Researcher: A phenylalanine in a loop, beside helices bearing hydrophobic side chains and arginines, marks this site on the archaeal UPF0201 protein C4K48_12095.

The target sequence is: MEITIRCPVHPTEDTERVKKAVETHLGDIPLGIVKHDQILEMTSTDTDRDRLSLVKQAIHEKRILAAVRTRLLKNFNDLEYTTSIHLDKQAAFVGKFRLIDNDDENPPLGSIEIHLLFTSVPLFREFLDWFCPRTKDGKVIS

The starting minibinder, 73 residues long, is: MTVRDVYFLLVVSIYRNPDQTKEEILEEAKRKFGEFSKEELEKFLKEIKEEAKINPLEPTEQKQVELLEEILQ

Structure prediction before any mutation:
């Protein structure tokens, strides 16, 4: 699997502050800056799912496993084997974990995107069971 | 692709296409499961039902199991 973290840096934003927001949820990861269509983008790519261990912990602590699982399923592209979730960048500035779970929500300064690429359907199923296992009455059952 | 892989992708399709009618969902399931023998489908159905006794299915997963049962009638 491949994990790509992306977060835009708008011209009105401080790059170091955006880096701290990303690090709030993902820890000390190697972040590069690239330019896409006149906008700077902070990005990191890895193949190790342990890159997501802090996010996985936050999902469990906030008891939003079902919401995250549903979002990953809704976003799954069965031709490319890709999916994503988005974290609220403004919440991250103040140390809060907030999943962007509304299709109509489009934050004007962007979000922290966690983009996932899988080589097979079984690998995506295995990832779901690890990252956001099924729950019953708010408790993990697998 | 295995029957389980097709089943999972049919579950994903329900999440991706929330405005589908029951008839549209059933027609897609018939088309995709139609690539397998009755024996293969019955074997999978038995396996998923046994798994569900330990790890209950989510509502969307249960919907696809019910559709597979309907197809095999």
């Amino acid at each position: 699997m491949e994990i790509t973290i992306r977060c835009p840096v708008h011209p009105t934003e401080d790059t170091e502050r955006v880096k701290k927001a990303v690090e709030t949820h993902l820890g000390d990861i190697p972040l590069g800056i690239v330019k896409h269509d006149q906008i700077l983008e902070m990005t990191s790519t890895d193949t190790d799912r342990d890159r997501l261990s802090l996010v996985k912990q936050a999902i469990h602590e906030k008891r939003i496993l079902a919401a995250v699982r549903t979002r990953l399923l809704k976003n799954f592209n069965d031709l490319e084997y890709t999916t994503s979730i988005h974290l609220d960048k403004q919440a991250a500035f103040v140390g809060k974990f907030r999943l962007i779970d509304n299709d109509d929500e489009n934050p004007p300064l962007g979000s922290i995107e966690i983009h996932l690429l899988f080589t097979s359907v079984p690998l995506f199923r295995e990832f779901l069971d690890w990252f956001c296992p099924r729950t019953k009455d708010g408790k993990v059952i697998s | 692709m295995t029957v389980r892989d097709v089943y999972f992708l049919l579950v994903v399709s329900i999440y991706r296409n929330p405005d589908q009618t029951k008839e549209e969902i059933l027609e897609e399931a018939k088309r995709k499961f139609g690539e397998f023998s009755k024996e293969e489908l019955e074997k999978f159905l038995k396996e998923i039902k046994e798994e569900a006794k330990i790890n209950p299915l989510e509502p969307t997963e249960q919907k696809q199991v019910e559709l597979l049962e309907e197809i095999l009638q």

How do they meet?

Modeller: All structures and outcomes here come from computation, and no affinity is measured. The binder's first helix lies against target Leu73, Phe76, Val121 and Arg125, while a binder loop and the fourth helix reach toward target Arg69 and Arg134. Each candidate is made from the current lead and compared with it, beginning with the starting design.

Researcher: Binder Arg16, in the first helix, touches target Lys74 and Phe76 and hydrogen-bonds to the latter's backbone. Binder Glu61, in the fourth, forms a salt bridge with target Arg134. With p.Arg16Phe and p.Glu61Asp, should we expect improvement?

Modeller: No, expect a steep decline, with no reliable placement of the binder. Phenylalanine's side chain cannot donate that hydrogen bond and aspartate has less reach, so either could contribute.

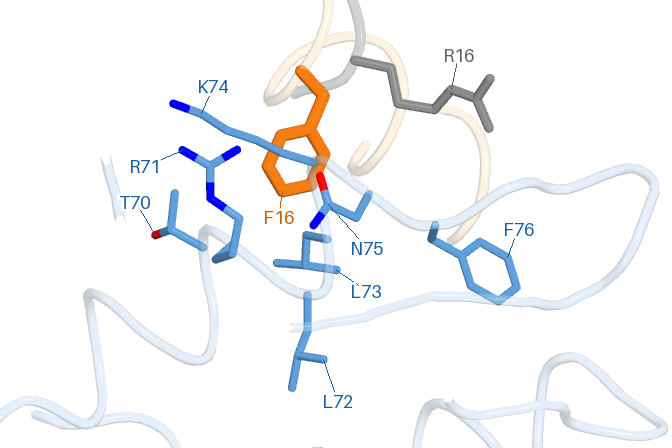
Binder p.Arg16Phe is overlaid on the earlier pose near target Lys74 and Phe76, with the old side chain gray, the new one orange and target residues blue. Throughout, dashed lines are the polar contacts of just the one model drawn; the text counts only contacts that most of the models share.

Researcher: Binder Leu9, in the first helix, rests against target Phe76 and Val121. Would p.Leu9His be a predicted upgrade?

Modeller: No, a major downgrade, and the modelled complex becomes uncertain. A polar ring probably suits these two hydrophobic neighbours poorly.

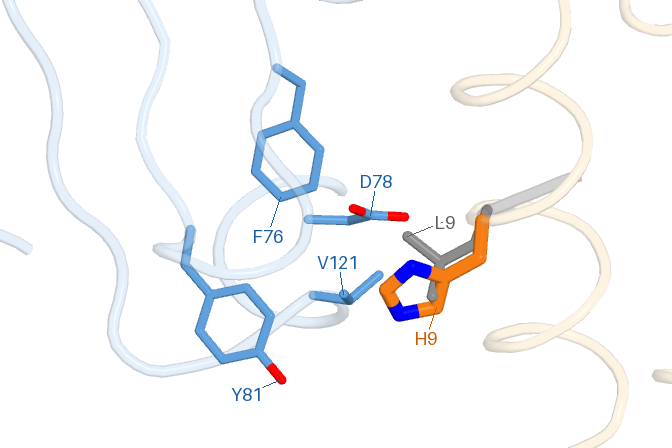
Binder p.Leu9His is shown with target Phe76, Tyr81 and Val121.

Researcher: Binder Tyr7, also in the first helix, makes no lasting target contact. Is the p.Tyr7Phe candidate predicted to bind more strongly?

Modeller: Yes, stronger in the prediction, and it becomes the current lead. Phenylalanine makes no lasting contact either, so the interface does not explain why removing the hydroxyl helps.

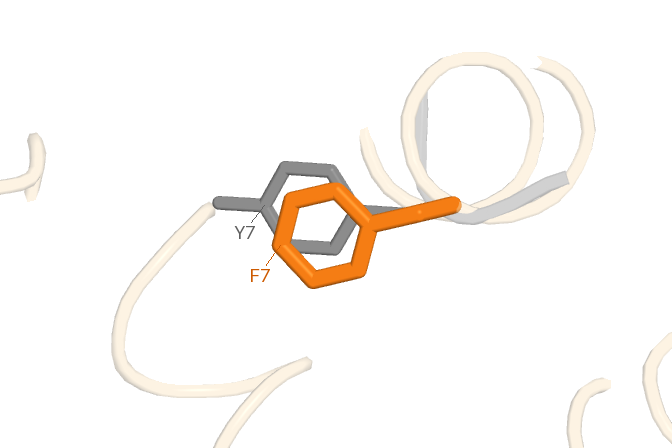
Binder p.Tyr7Phe is shown with no target residue close enough to draw.

Researcher: Along that helix, binder Arg4 touches target Arg125, and binder Tyr15 spans target Thr70, Leu73 and Lys74. Characterise the expected effect of p.Arg4Leu with p.Tyr15Leu.

Modeller: Strongly unfavourable: predicted binding suffers. Binder Leu4 still meets target Arg125, but binder Leu15 keeps only target Leu73, which binder Val12 now also touches. Losing the broad aromatic ring may be the cost, though the two substitutions are not separated.

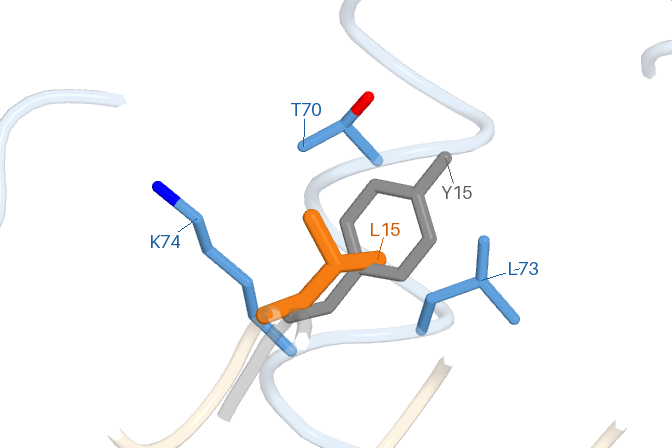
Binder p.Tyr15Leu is shown beside target Thr70, Leu73 and Lys74.

Researcher: Binder Glu58, in a loop, forms a salt bridge with target Arg69 and leans on target Arg134. Do the predictions say p.Glu58Lys should be avoided?

Modeller: Yes, computed binding drops sharply. Lysine only grazes target Arg134 and Thr135. The side chain's loss of close contact with both arginines may matter, so charge need not be the whole explanation.

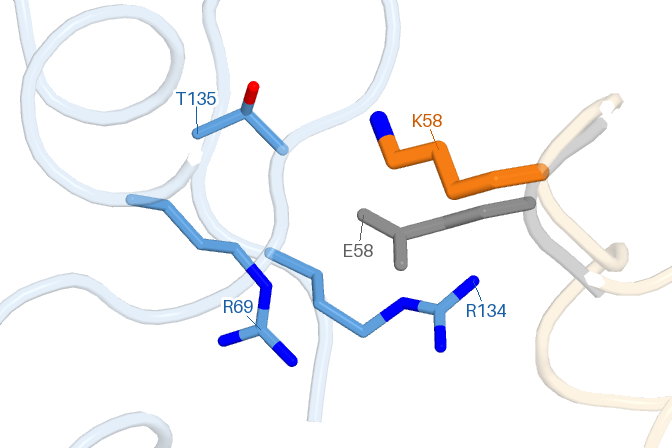
Binder p.Glu58Lys is shown with target Arg69, Arg134 and Thr135.

Researcher: Binder Phe8, in the first helix, nestles among target Leu73, Val121, Phe124, Arg125 and Leu128. If we introduce p.Phe8Tyr, should we expect improvement?

Modeller: No, expect a large decline, without a dependable bound arrangement. The added hydroxyl plausibly lacks room or a hydrogen-bond partner in this mostly hydrophobic pocket.

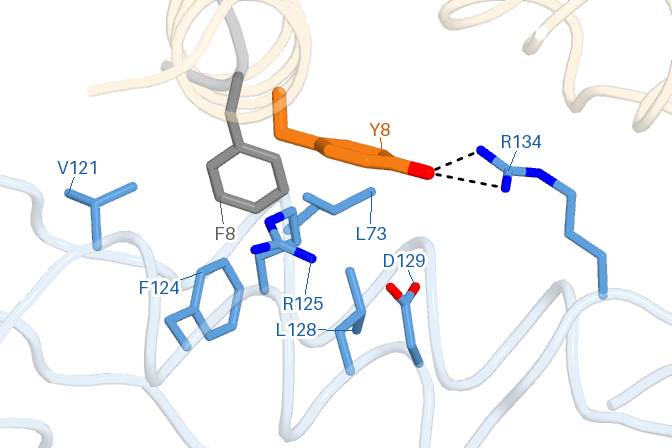
Binder p.Phe8Tyr is shown among target Leu73, Val121, Phe124, Arg125 and Leu128.

Researcher: Suppose p.Phe8Met replaces the ring in that same pocket. Would that be a predicted upgrade?

Modeller: No, a downgrade in the model. Methionine keeps target Leu73, Phe124 and Arg125 but loses Val121 and Leu128. Other contacts rearrange: binder Met1 replaces binder Asp5 against target Val121, and binder Glu58 loses its salt bridge. A flexible chain probably fills the pocket less completely than a flat ring.

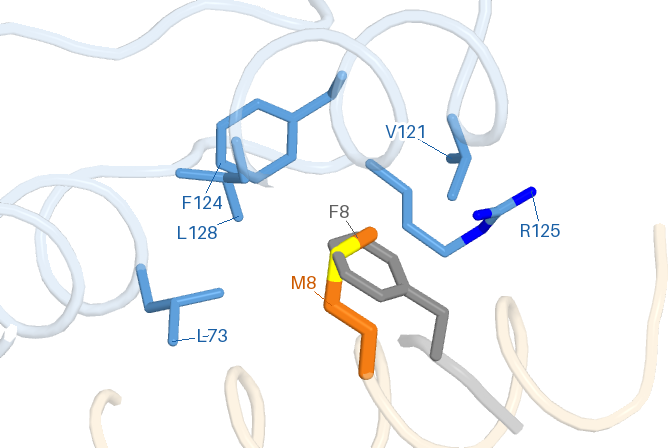
Binder p.Phe8Met is shown among target Leu73, Val121, Phe124, Arg125 and Leu128.

Researcher: Binder Asp5, in the first helix, touches target Val121 and Pro122 and forms a salt bridge with target Arg125. Binder Glu61 pairs with target Arg134. Is the candidate with p.Asp5Glu and p.Glu61Trp predicted to be stronger?

Modeller: No, it is predicted to be much weaker, and its position is unresolved. One acid lengthens and the other disappears, which could disturb both salt bridges, but this candidate cannot apportion the blame.

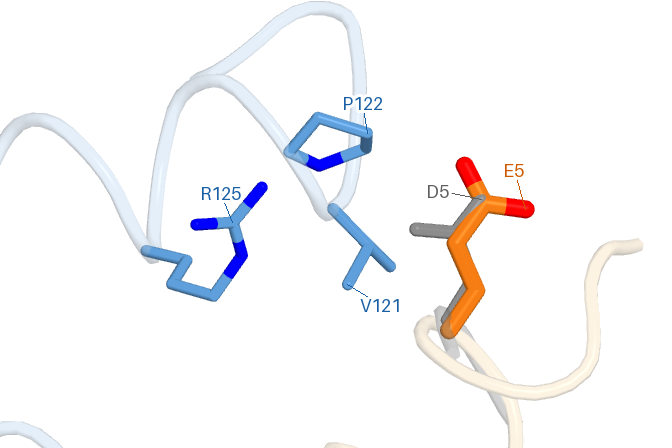
Binder p.Asp5Glu is shown beside target Val121, Pro122 and Arg125.

Researcher: Binder Tyr15 covers target Thr70, Leu73 and Lys74, while binder Glu58 meets target Arg69 and Arg134. Characterise the expected effect of p.Tyr15Gly with p.Glu58Ala.

Modeller: Very unfavourable: modelled binding suffers, and no convincing complex emerges. Both substitutions remove contact surface, and glycine tends to loosen helices; any of this might contribute.

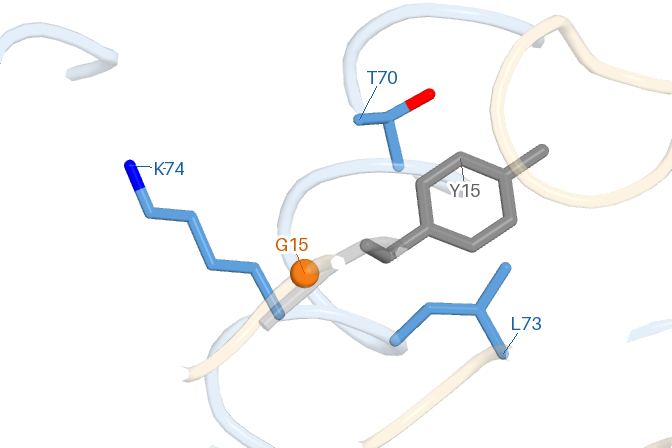
Binder p.Tyr15Gly is shown with target Thr70, Leu73 and Lys74.

Researcher: Given binder Glu61's salt bridge with target Arg134, should p.Glu61Lys be avoided?

Modeller: Not necessarily; it is predicted to be neutral, and the current lead stays. Lysine makes no persistent target contact, and binder Glu58 also loses its bridge to target Arg69. These charge pairs seem to add little, perhaps because water competes for them.

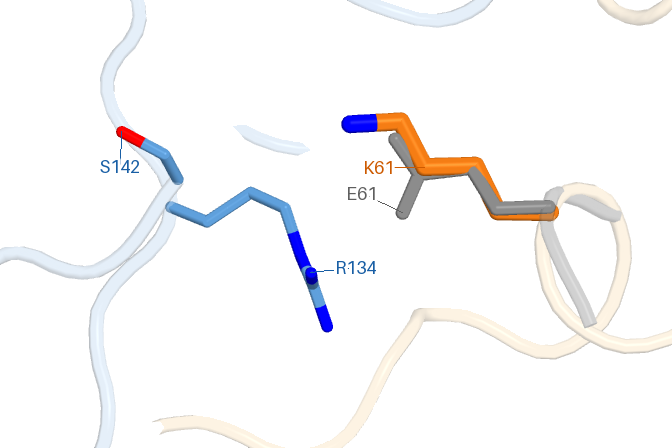
Binder p.Glu61Lys is shown near target Arg134 and Ser142.

Researcher: Binder Met1, at the chain's tip, just brushes target Tyr81, while binder Phe8 fills the pocket by target Phe124. With p.Met1Leu and p.Phe8Arg, should we expect improvement?

Modeller: No, expect a severe decline, with no trustworthy placement. Burying a charge among hydrophobic residues is the likelier cause, although neither substitution is isolated.

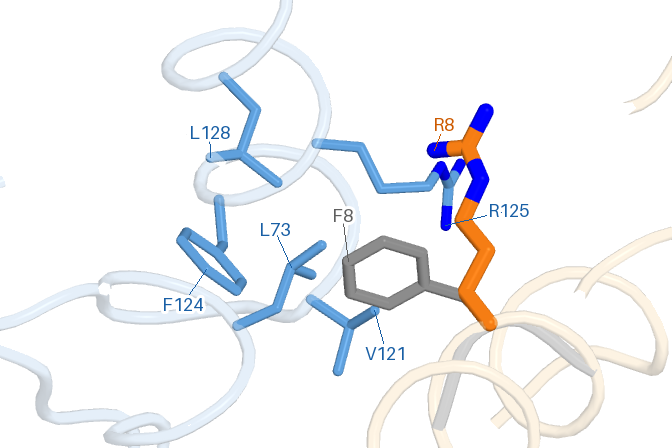
Binder p.Phe8Arg is overlaid on the earlier pose among target Leu73, Val121, Phe124, Arg125 and Leu128.

Researcher: Suppose p.Leu9Trp replaces the binder leucine lying against target Phe76 and Val121. Would that be a predicted upgrade?

Modeller: No, a large downgrade, leaving the modelled interface uncertain. Tryptophan is probably too bulky. Together with histidine, it suggests that this spot prefers a compact, nonpolar side chain.

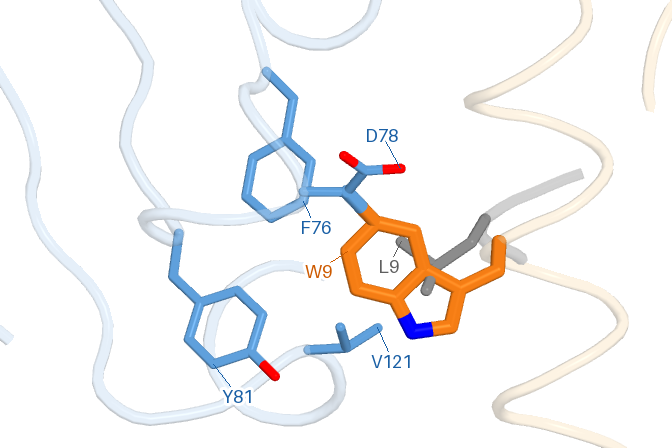
Binder p.Leu9Trp is shown with target Phe76, Tyr81 and Val121.

Researcher: Return to binder Asp5, touching target Val121 and Pro122 and paired with target Arg125. Is p.Asp5Glu alone predicted to give a stronger binder?

Modeller: No, a weaker one is predicted. Glutamate keeps the valine and proline contacts but loses the salt bridge. Since the charge is unchanged, the extra methylene probably misplaces the carboxylate.

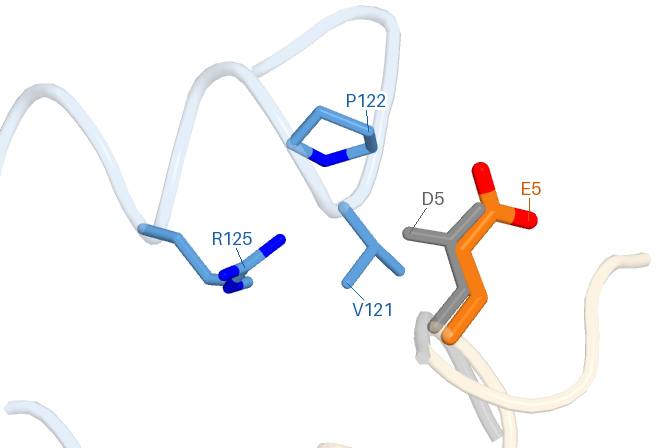
Binder p.Asp5Glu is shown with target Val121, Pro122 and Arg125.

Researcher: In the current lead, binder Arg16 touches target Lys74 and Phe76, hydrogen-bonds to the latter's backbone and forms a salt bridge with target Asp78. Characterise the expected effect of p.Arg16Lys.

Modeller: Favourable: predicted binding improves, and it joins p.Tyr7Phe in the current lead. Lysine gives up the salt bridge and the packing against target Phe76, but still touches target Lys74 and hydrogen-bonds to the backbones of both. Its compact ammonium group may fit better among the carbonyls where the target helix ends.

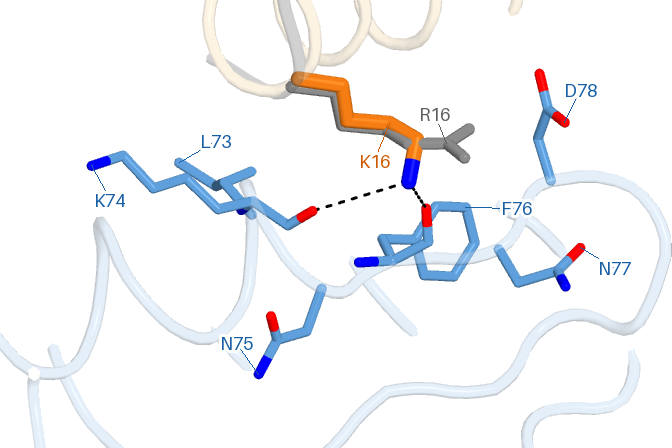
Binder p.Arg16Lys is shown near target Lys74, Phe76 and Asp78.

Researcher: Binder Asp5 still pairs with target Arg125, beside target Val121 and Pro122. Should p.Asp5Phe be avoided?

Modeller: Yes, expected binding falls steeply, and the binder finds no well-defined position. The ring cannot form the salt bridge and may crowd the target helix.

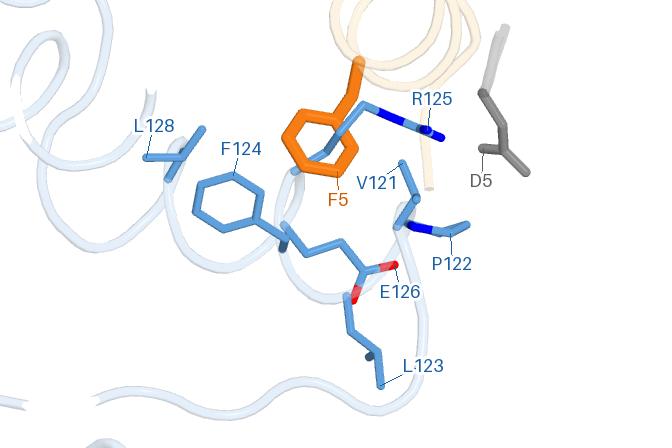
Binder p.Asp5Phe is overlaid on the earlier pose beside target Val121, Pro122 and Arg125.

Researcher: If we introduce p.Asp5Arg in place of that same salt-bridging aspartate, should we expect improvement?

Modeller: No, expect a large decline, with the complex again uncertain. A long cation would probably repel target Arg125. All three replacements point toward a short acid here.

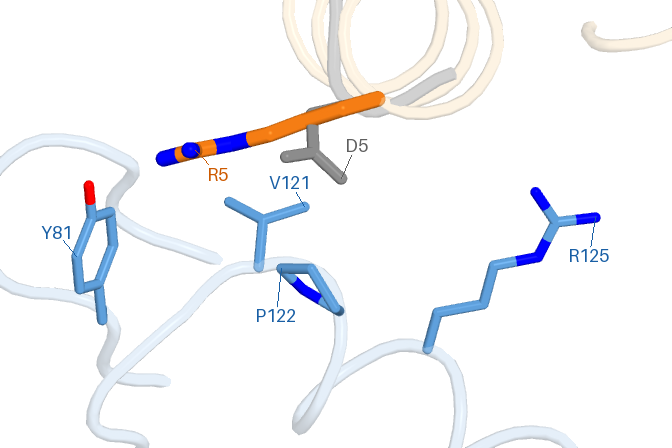
Binder p.Asp5Arg is shown with target Tyr81, Val121, Pro122 and Arg125.

Researcher: Binder Phe8 occupies its hydrophobic pocket, and binder Glu58 lies against target Arg69 and Arg134, bridging to the former. Would p.Phe8Met with p.Glu58Arg be a predicted upgrade?

Modeller: No, a downgrade, and the modelled binder shifts. Methionine again misses target Val121 and Leu128, binder Arg58 meets target Ala66, and binder Lys16 lets go of target Lys74. Methionine alone is unfavourable in an earlier lead, so it may account for this; the arginine's share is unclear.

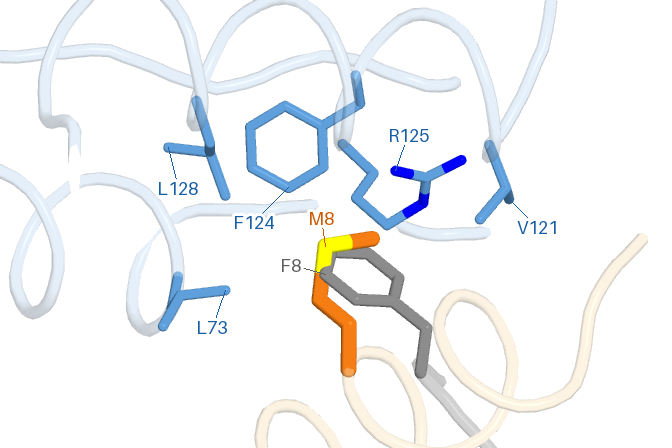
Binder p.Phe8Met is shown with target Leu73, Val121, Phe124, Arg125 and Leu128.

Researcher: Binder Glu61 still reaches target Arg134. Is the candidate with only p.Glu61Asp predicted to be stronger?

Modeller: No, it is predicted to bind about as well, and is not kept. The shorter acid loses its contact, and binder Glu58 loses its bridge to target Arg69. This tolerance suggests that p.Arg16Phe drives the first candidate's decline, though the background differs.

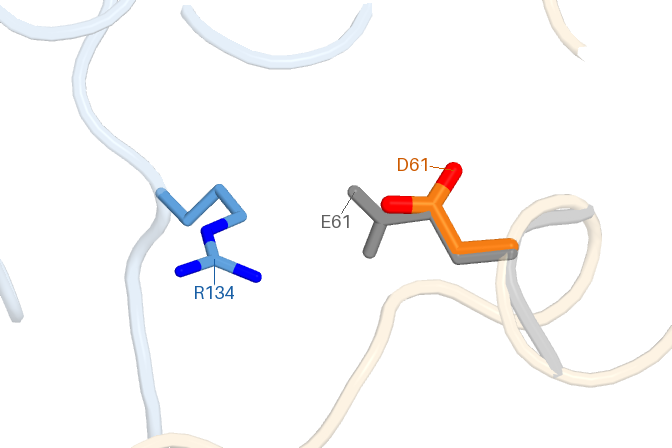
Binder p.Glu61Asp is shown near target Arg134.

Researcher: Binder Ile25, in the second helix, has no lasting target contact, while binder Glu58 pairs with target Arg69 and touches target Arg134. Should p.Ile25Ser with p.Glu58Arg be avoided?

Modeller: No, the pair boosts predicted binding, and both enter the current lead. Serine makes no lasting target contact. Binder Arg58 lies against both target arginines despite their like charge, and binder Pro56 gains a backbone hydrogen bond to target Arg134. Flat guanidinium groups can stack, which might explain the contrast with lysine, but neither substitution can be credited alone.

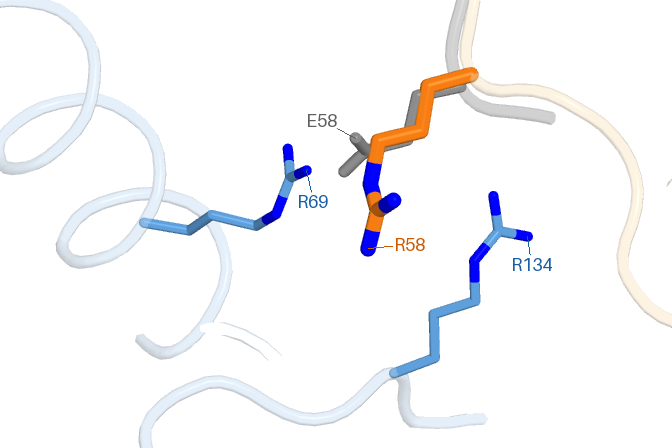
Binder p.Glu58Arg is shown with target Arg69 and Arg134.

Researcher: Which design comes out best overall?

Modeller: The one carrying p.Tyr7Phe, p.Arg16Lys, p.Ile25Ser and p.Glu58Arg. It is predicted to be far better than the start, with a confidently modelled interface.

Its sequence is: MTVRDVFFLLVVSIYKNPDQTKEESLEEAKRKFGEFSKEELEKFLKEIKEEAKINPLRPTEQKQVELLEEILQ

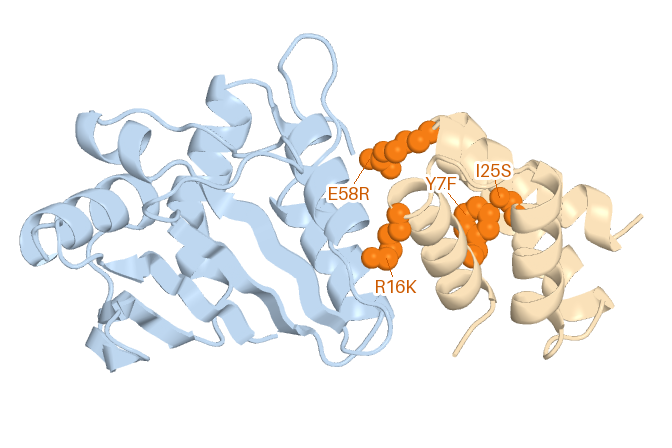
The whole final complex shows the target in pale blue, the binder in pale orange and side chains differing from the start as orange spheres.

Researcher: What does this target want from a binder?

Modeller: The predictions favour a closely fitted first helix on the binder. They prefer a short acid at position 5 facing target Arg125, phenylalanine at 8 in the hydrophobic pocket, and leucine at 9 against target Phe76 and Val121. At binder position 16 they favour lysine, donating hydrogen bonds to the target backbone. Binder Tyr15 looks worth keeping, though that evidence comes only from paired substitutions, and binder Phe7 helps for reasons the contacts leave open.

Near target Arg69 and Arg134, charge matching alone is a poor guide. Binder position 61 tolerates either charge, and arginine at 58 is favoured in combination with serine at 25. In the binder, the predictions argue against lysine at 58, longer or nonacidic residues at 5, polar or flexible replacements at 8, and polar or bulky rings at 9.